Mutating a minibinder against a Roseobacteraceae monooxygenase

The starting design is a 71-residue minibinder that lays its β-sheet across a helix of an antibiotic biosynthesis monooxygenase from Roseobacteraceae.

Target sequence: MQDTTQNHVMETVLFKLKDGVTTDAFLKAAEASVTYVENCSGFISRRLSGAAGTQWVETIEWASLADAEAASAGLAAAEGIGDFLAAVDETSVAMHHTQVQLSLR

Starting binder: ELLRRIEVETSDPNVRVIAFFYRRKGKGGEEERRVVIILRYEDGSVRMPQVPGDVSEEELREIIEEALREQ

This is the structural model for those sequences.
């Protein structure tokens, strides 16, 4: 019989910026999300990579699937992140929550 | 402020659907209600369909079912 133990979940978001959005402008808008995400229950780490005109990838590790779900929902409901969300081409977004199976340095 | 979190049964049992209900202050000082829906598929992909403002339970179900059909 299996109880639920802590299982880290990786949140991976693939997206592109809208035409005309520069890397600097996007990173400035993304600053609003930093405090929110760092203070969410279960937050472990975050990396955001990409550049204007390219594929962007954001990965966030969470202590559990429930933590990832609550944080994602809360960000979508949050105030003050409109510029961050608006910079993203919403038709390009792909998001995944997957169990971490192997973690190396 | 999160008011409620519910798992929603739908026409597709292979998709886990969770609704989150929030209350926040709107720009006129009025209380504003928001709903966020998460759809989680068996392959780990996640979708968050657009929900216009506060909706009734029946409207929420319609939005969820339409999102499931758009796959």

Binder residues Phe20, Tyr22 and Val36 cover a patch of small target residues: Ala70, Ala73, Gly74, Ala76 and Ala77. On either side, binder Arg5 forms a salt bridge with target Glu69, and binder Arg24 reaches the end of the helix. At the sheet's edge, binder Gly44 and Val46 make backbone hydrogen bonds with target His97 and Met95.

Every verdict on binding comes from a predicted interface, so structures and outcomes alike are computed, not measured. Each mutant is built from and compared with the baseline, the best design so far. All mutations are in the binder, and target residues are marked as such.

1. Phe20 touches target Glu69, Ala70 and Ala73, while Tyr22 covers target Ala73, Gly74 and Ala77. Do methionine in place of Phe20 and tryptophan in place of Tyr22 make the binder stick better? No, predicted binding is worse. Met20 loses target Ala73, and Trp22 loses target Ala77 and a hydrogen bond to target Gly74. The original rings probably fit this shallow surface better, though neither mutation can be blamed alone.

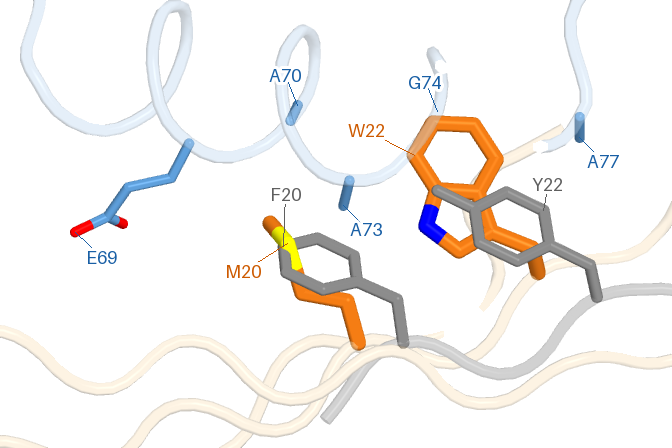
Methionine in place of Phe20 and tryptophan in place of Tyr22 by target Ala70, Ala73 and Ala77, with old side chains gray, new ones orange and target residues blue. The close-ups each come from a single predicted structure, whose polar contacts are dashed; some don't hold up in repeat predictions, and the text doesn't count them.

2. Ile38 rests against target Glu69. Is there any binding benefit from lysine in its place? None, it is predicted to be a major liability. No reliable bound arrangement emerges. Although lysine could pair with glutamate, burying its charge here may cost more than the pairing returns.

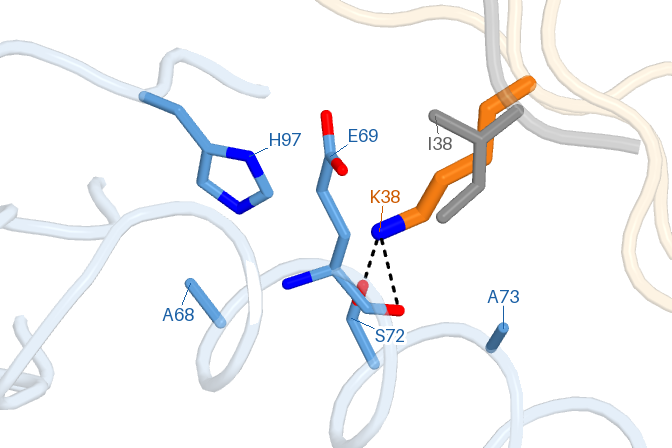
Lysine in place of Ile38, with target Glu69, Ser72 and His97.

3. Arg16 only grazes target Leu65. Is lysine in its place an upgrade or a downgrade? Neither, the prediction is a sideways move, and the baseline stays. Lys16 makes no lasting contact, while binder Arg40 trades its hydrogen bond to target His97 for a salt bridge with target Glu69. Keeping the positive charge may be enough.

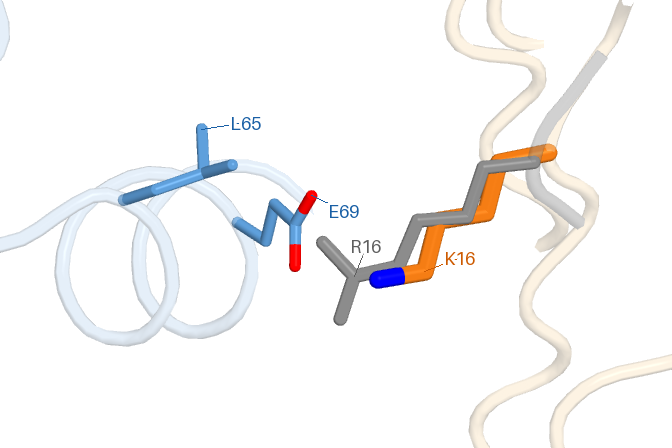
Lysine in place of Arg16, with target Leu65 and Glu69.

4. Arg24 hydrogen-bonds to the backbone of target Ala77 and leans on target Glu79, while Arg16 skims target Leu65. Does valine in place of Arg24, with lysine in place of Arg16, help or harm? Neither, really: computed binding is similar, and neither is kept. Val24 just brushes target Ala77, as Lys16 does target Glu69. The contacts do not explain why losing the hydrogen bond costs so little.

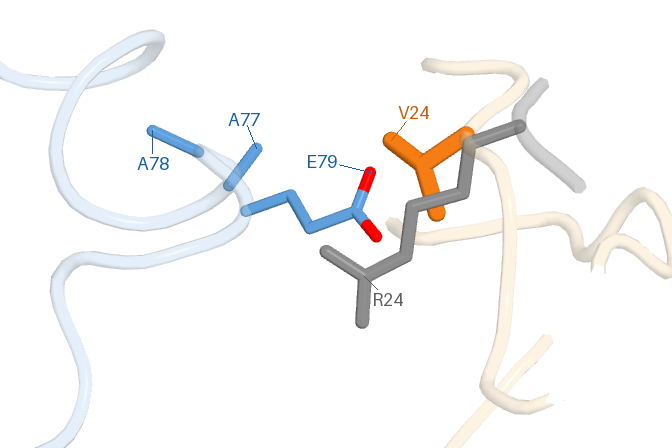
Valine in place of Arg24, with target Ala77, Ala78 and Glu79.

5. Phe20 lies over target Glu69, Ala70 and Ala73, and Gly44 pairs with the backbone of target His97. Do histidine in place of Phe20 and serine in place of Gly44 make a better or a worse binder? A worse one, by prediction. Ser44 keeps the backbone bond, but His20 loses target Ala70. A smaller, polar ring may suit the alanines poorly, although serine could also contribute.

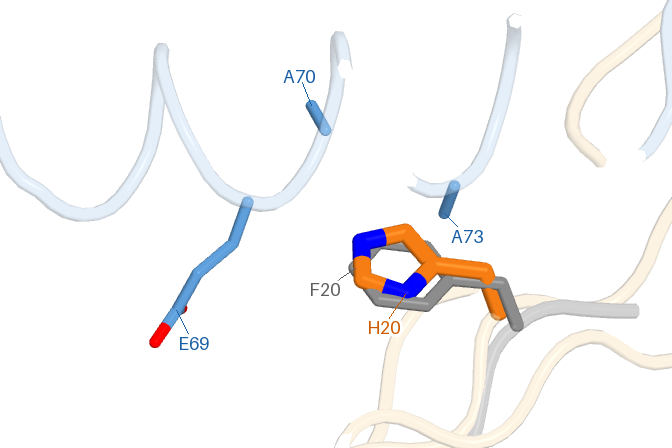
Histidine in place of Phe20, with target Glu69, Ala70 and Ala73.

6. Would lysine in place of Arg24, which holds target Ala77 and Glu79, hurt the binder's grip? No, binding is expected to hold steady, and the baseline is unchanged. Lys24 touches both only lightly and lacks the hydrogen bond. Its charge may still favor the nearby glutamate.

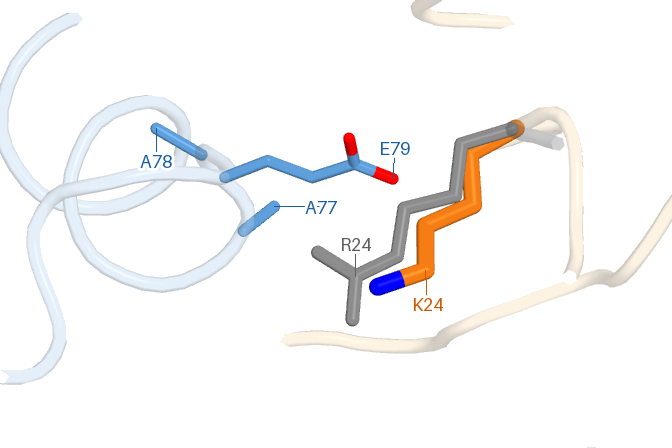
Lysine in place of Arg24, with target Ala77 and Glu79.

7. Val36 sits against target Ala73, Ala76 and Ala77, and Arg16 grazes target Leu65. Do phenylalanine in place of Val36 and leucine in place of Arg16 make the binder stick better? No, predicted binding is far worse. The model finds no convincing placement. The ring may crowd the helix, the lost charge near target Glu69 may matter, or both.

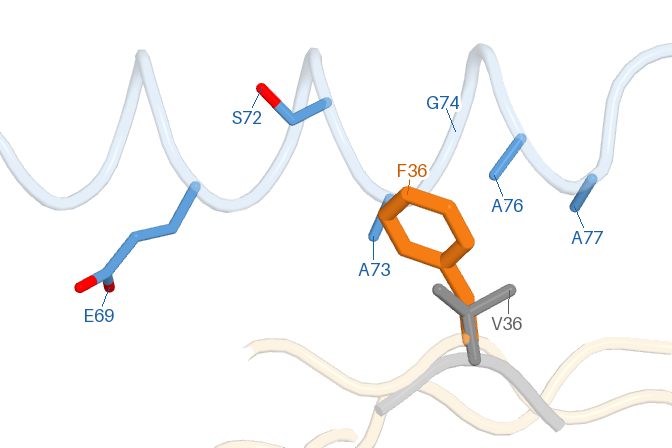
Phenylalanine in place of Val36, laid onto the baseline's pose, with target Ala73, Ala76 and Ala77.

8. Tyr22 covers target Ala73, Gly74 and Ala77 and hydrogen-bonds to that glycine's backbone. Any binding benefit from phenylalanine in its place? Yes, a predicted benefit, and this mutant becomes the baseline. Phe22 covers the same residues without the hydrogen bond. Perhaps that bond never repaid the cost of stripping water from tyrosine's hydroxyl.

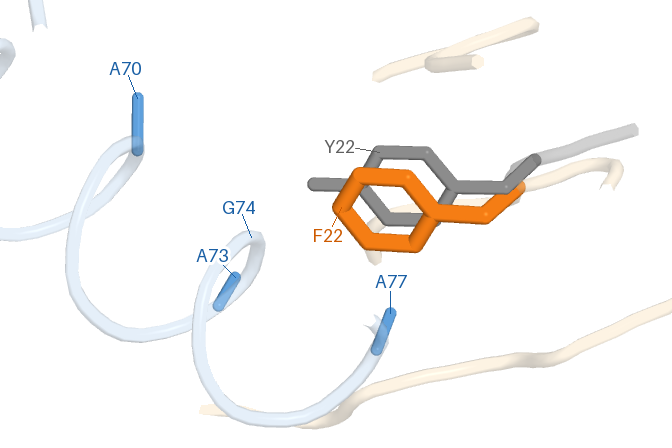
Phenylalanine in place of Tyr22, with target Ala73, Gly74 and Ala77.

9. Arg40 lies along target Leu65 and hydrogen-bonds to the backbone of target His97. Is leucine in its place an upgrade or a downgrade? A steep downgrade in predicted binding. The binder's position becomes uncertain. Leucine is shorter and uncharged, and its side chain cannot donate a hydrogen bond, so it probably fails to secure this edge.

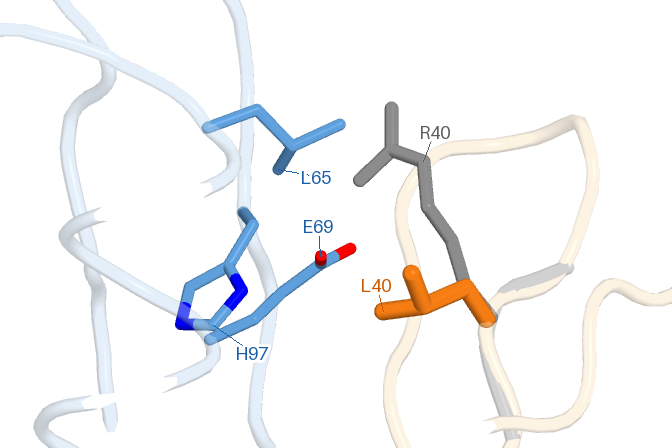
Leucine in place of Arg40, laid onto the baseline's pose, with target Leu65, Glu69 and His97.

10. Arg5 forms a salt bridge with target Glu69. Does glutamate in place of Arg5 help or harm? It harms modelled binding greatly. There is no trustworthy complex to inspect, but the charge reversal likely turns attraction into repulsion.

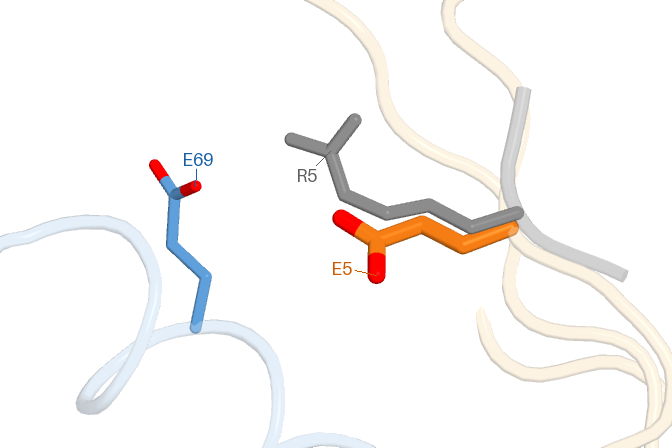
Glutamate in place of Arg5, laid onto the baseline's pose, with target Glu69.

11. Phe22 spans target Ala73, Gly74 and Ala77, and Gly44 pairs with target His97. Do valine in place of Phe22 and glutamate in place of Gly44 make a better or a worse binder? A worse binder, as computed. Val22 reaches only target Ala77, and binder Arg24 loses its hydrogen bond there. Glu44 keeps the backbone pairing and adds contact with target Thr98. Lost helix coverage seems the likelier cause, but the mutations are not separated.

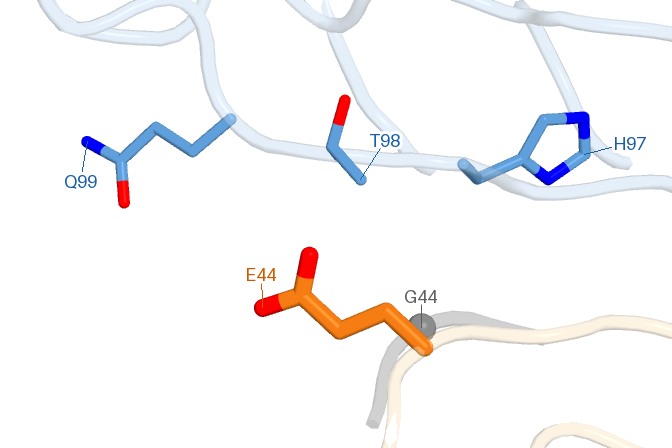
Glutamate in place of Gly44, with target His97, Thr98 and Gln99.

12. Arg24 still holds target Ala77 and Glu79. Would valine in its place, this time alone, hurt the grip? Yes, it is predicted to weaken binding sharply. Val24 scarcely reaches target Ala77, and binder Arg34 loses contact with that alanine. Mutant 4 tolerates the same valine alongside Lys16 and Tyr22, so the cost apparently depends on the surrounding sequence, in a way the contacts leave unclear.

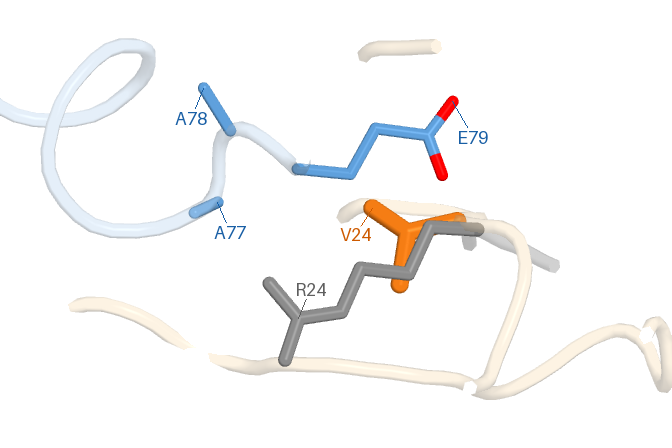
Valine in place of Arg24, beside target Ala77, Ala78 and Glu79.

13. Ile38 touches target Glu69, while Gln50 has no lasting target contact. Do tyrosine in place of Ile38 and valine in place of Gln50 make the binder stick better? Yes, predicted binding improves, and both join Phe22 in the baseline. Tyr38 keeps the old contact and also touches and hydrogen-bonds to target His97, while Val50 just brushes target Ala76. Binder Arg16 and Met48 gain packing against target Glu69 and Met95, respectively. Tyrosine's bridge from helix to strand is a plausible reason, though the credit belongs to the pair.

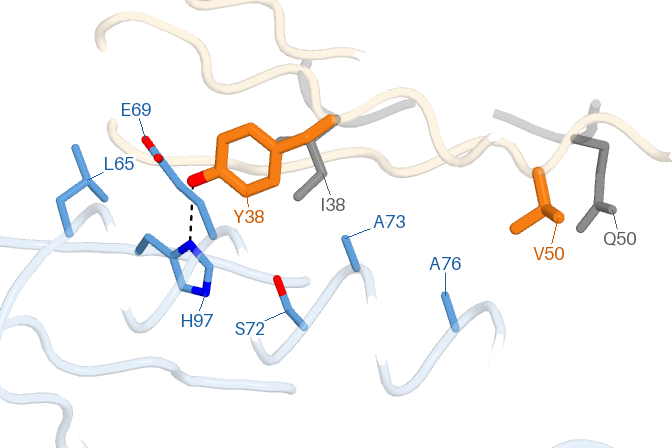
Tyrosine in place of Ile38 and valine in place of Gln50, with target Glu69, Ala76 and His97.

14. Arg16 now lies against target Glu69 and forms a salt bridge with it. Any binding benefit from glutamine in place of Arg16? None, it is a severe predicted liability. The binder finds no dependable seat. Since lysine is tolerated on the earlier baseline and the mutant carrying leucine fares badly, positive charge is probably what matters.

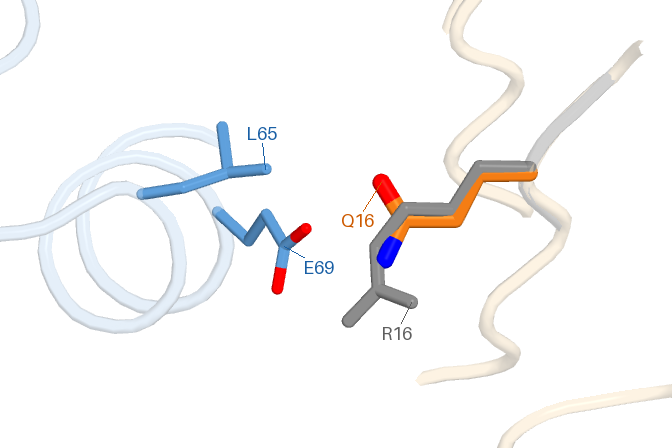
Glutamine in place of Arg16, laid onto the baseline's pose, with target Leu65 and Glu69.

15. Leu39 makes no regular contact with the target. Is phenylalanine in its place an upgrade or a downgrade? Neither, it is a computed sideways move and is not kept. Phe39 also stays clear. Side chains alternate faces along a strand, so this one likely points away from the interface.

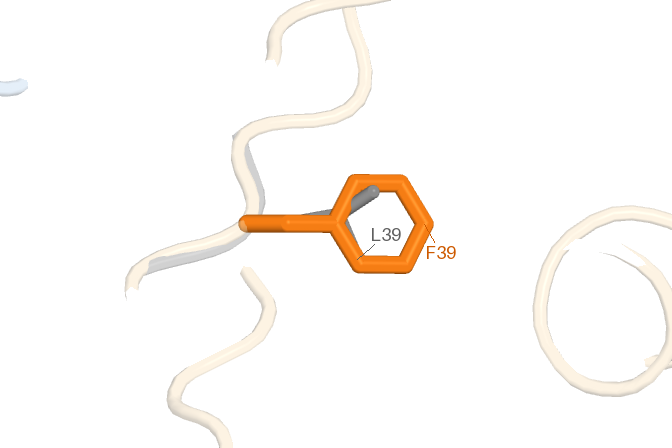
Phenylalanine in place of Leu39, with no target residue close enough to draw.

16. Met48 touches target Ser72, Ala73 and Met95, while Glu1 has no settled partner on the target. Do leucine in place of Met48 and serine in place of Glu1 help or harm? Neither, really: predicted binding is comparable, and the baseline stands. Ser1 remains unengaged, and Leu48 keeps target Ser72 and Met95. Binder Val36 gains contact with target Ala77, while binder Arg16 loses its packing against target Glu69. Leucine seems to do most of methionine's job.

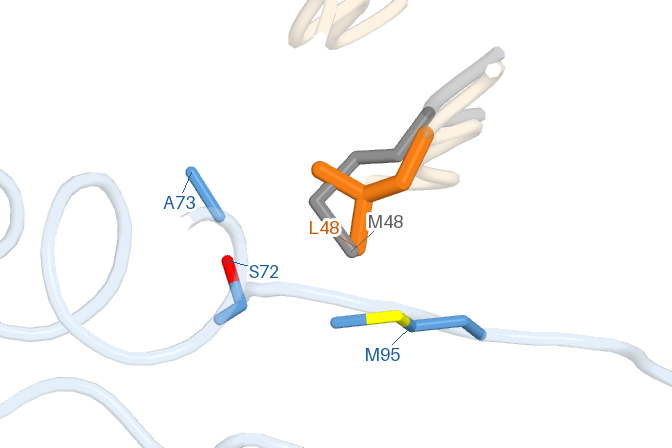
Leucine in place of Met48, with target Ser72, Ala73 and Met95.

The best design overall is mutant 13, carrying phenylalanine in place of Tyr22, tyrosine in place of Ile38 and valine in place of Gln50. It is predicted to bind far better than the starting design, with a confidently modelled interface.

Final binder: ELLRRIEVETSDPNVRVIAFFFRRKGKGGEEERRVVIYLRYEDGSVRMPVVPGDVSEEELREIIEEALREQ

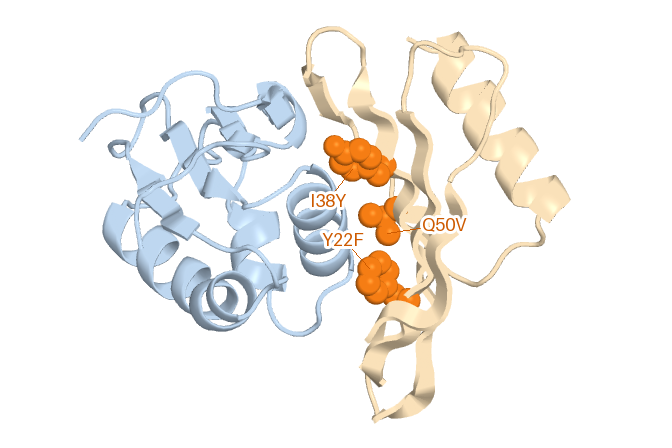
The final complex, with the target pale blue, the binder pale orange and side chains that differ from the start as orange spheres.

Against this target, the predictions favor flat, nonpolar cover over the alanine-rich helix: phenylalanine at binder positions 20 and 22, beside a compact Val36. They favor positive charge at binder positions 5 and 16, facing target Glu69, and a long, positive side chain is the safer choice at 24. Toward the target's strand, they favor Arg40 and Tyr38 (tested only with Val50), both hydrogen-bonding to target His97, with the backbone pairing of binder Gly44 and Val46 intact.

The predictions warn against reversing the charge at binder position 5, removing it at 16 or 40, and placing lysine at 38. Paired mutations also suggest avoiding methionine or histidine at 20, tryptophan or valine at 22, and a bulky ring at 36.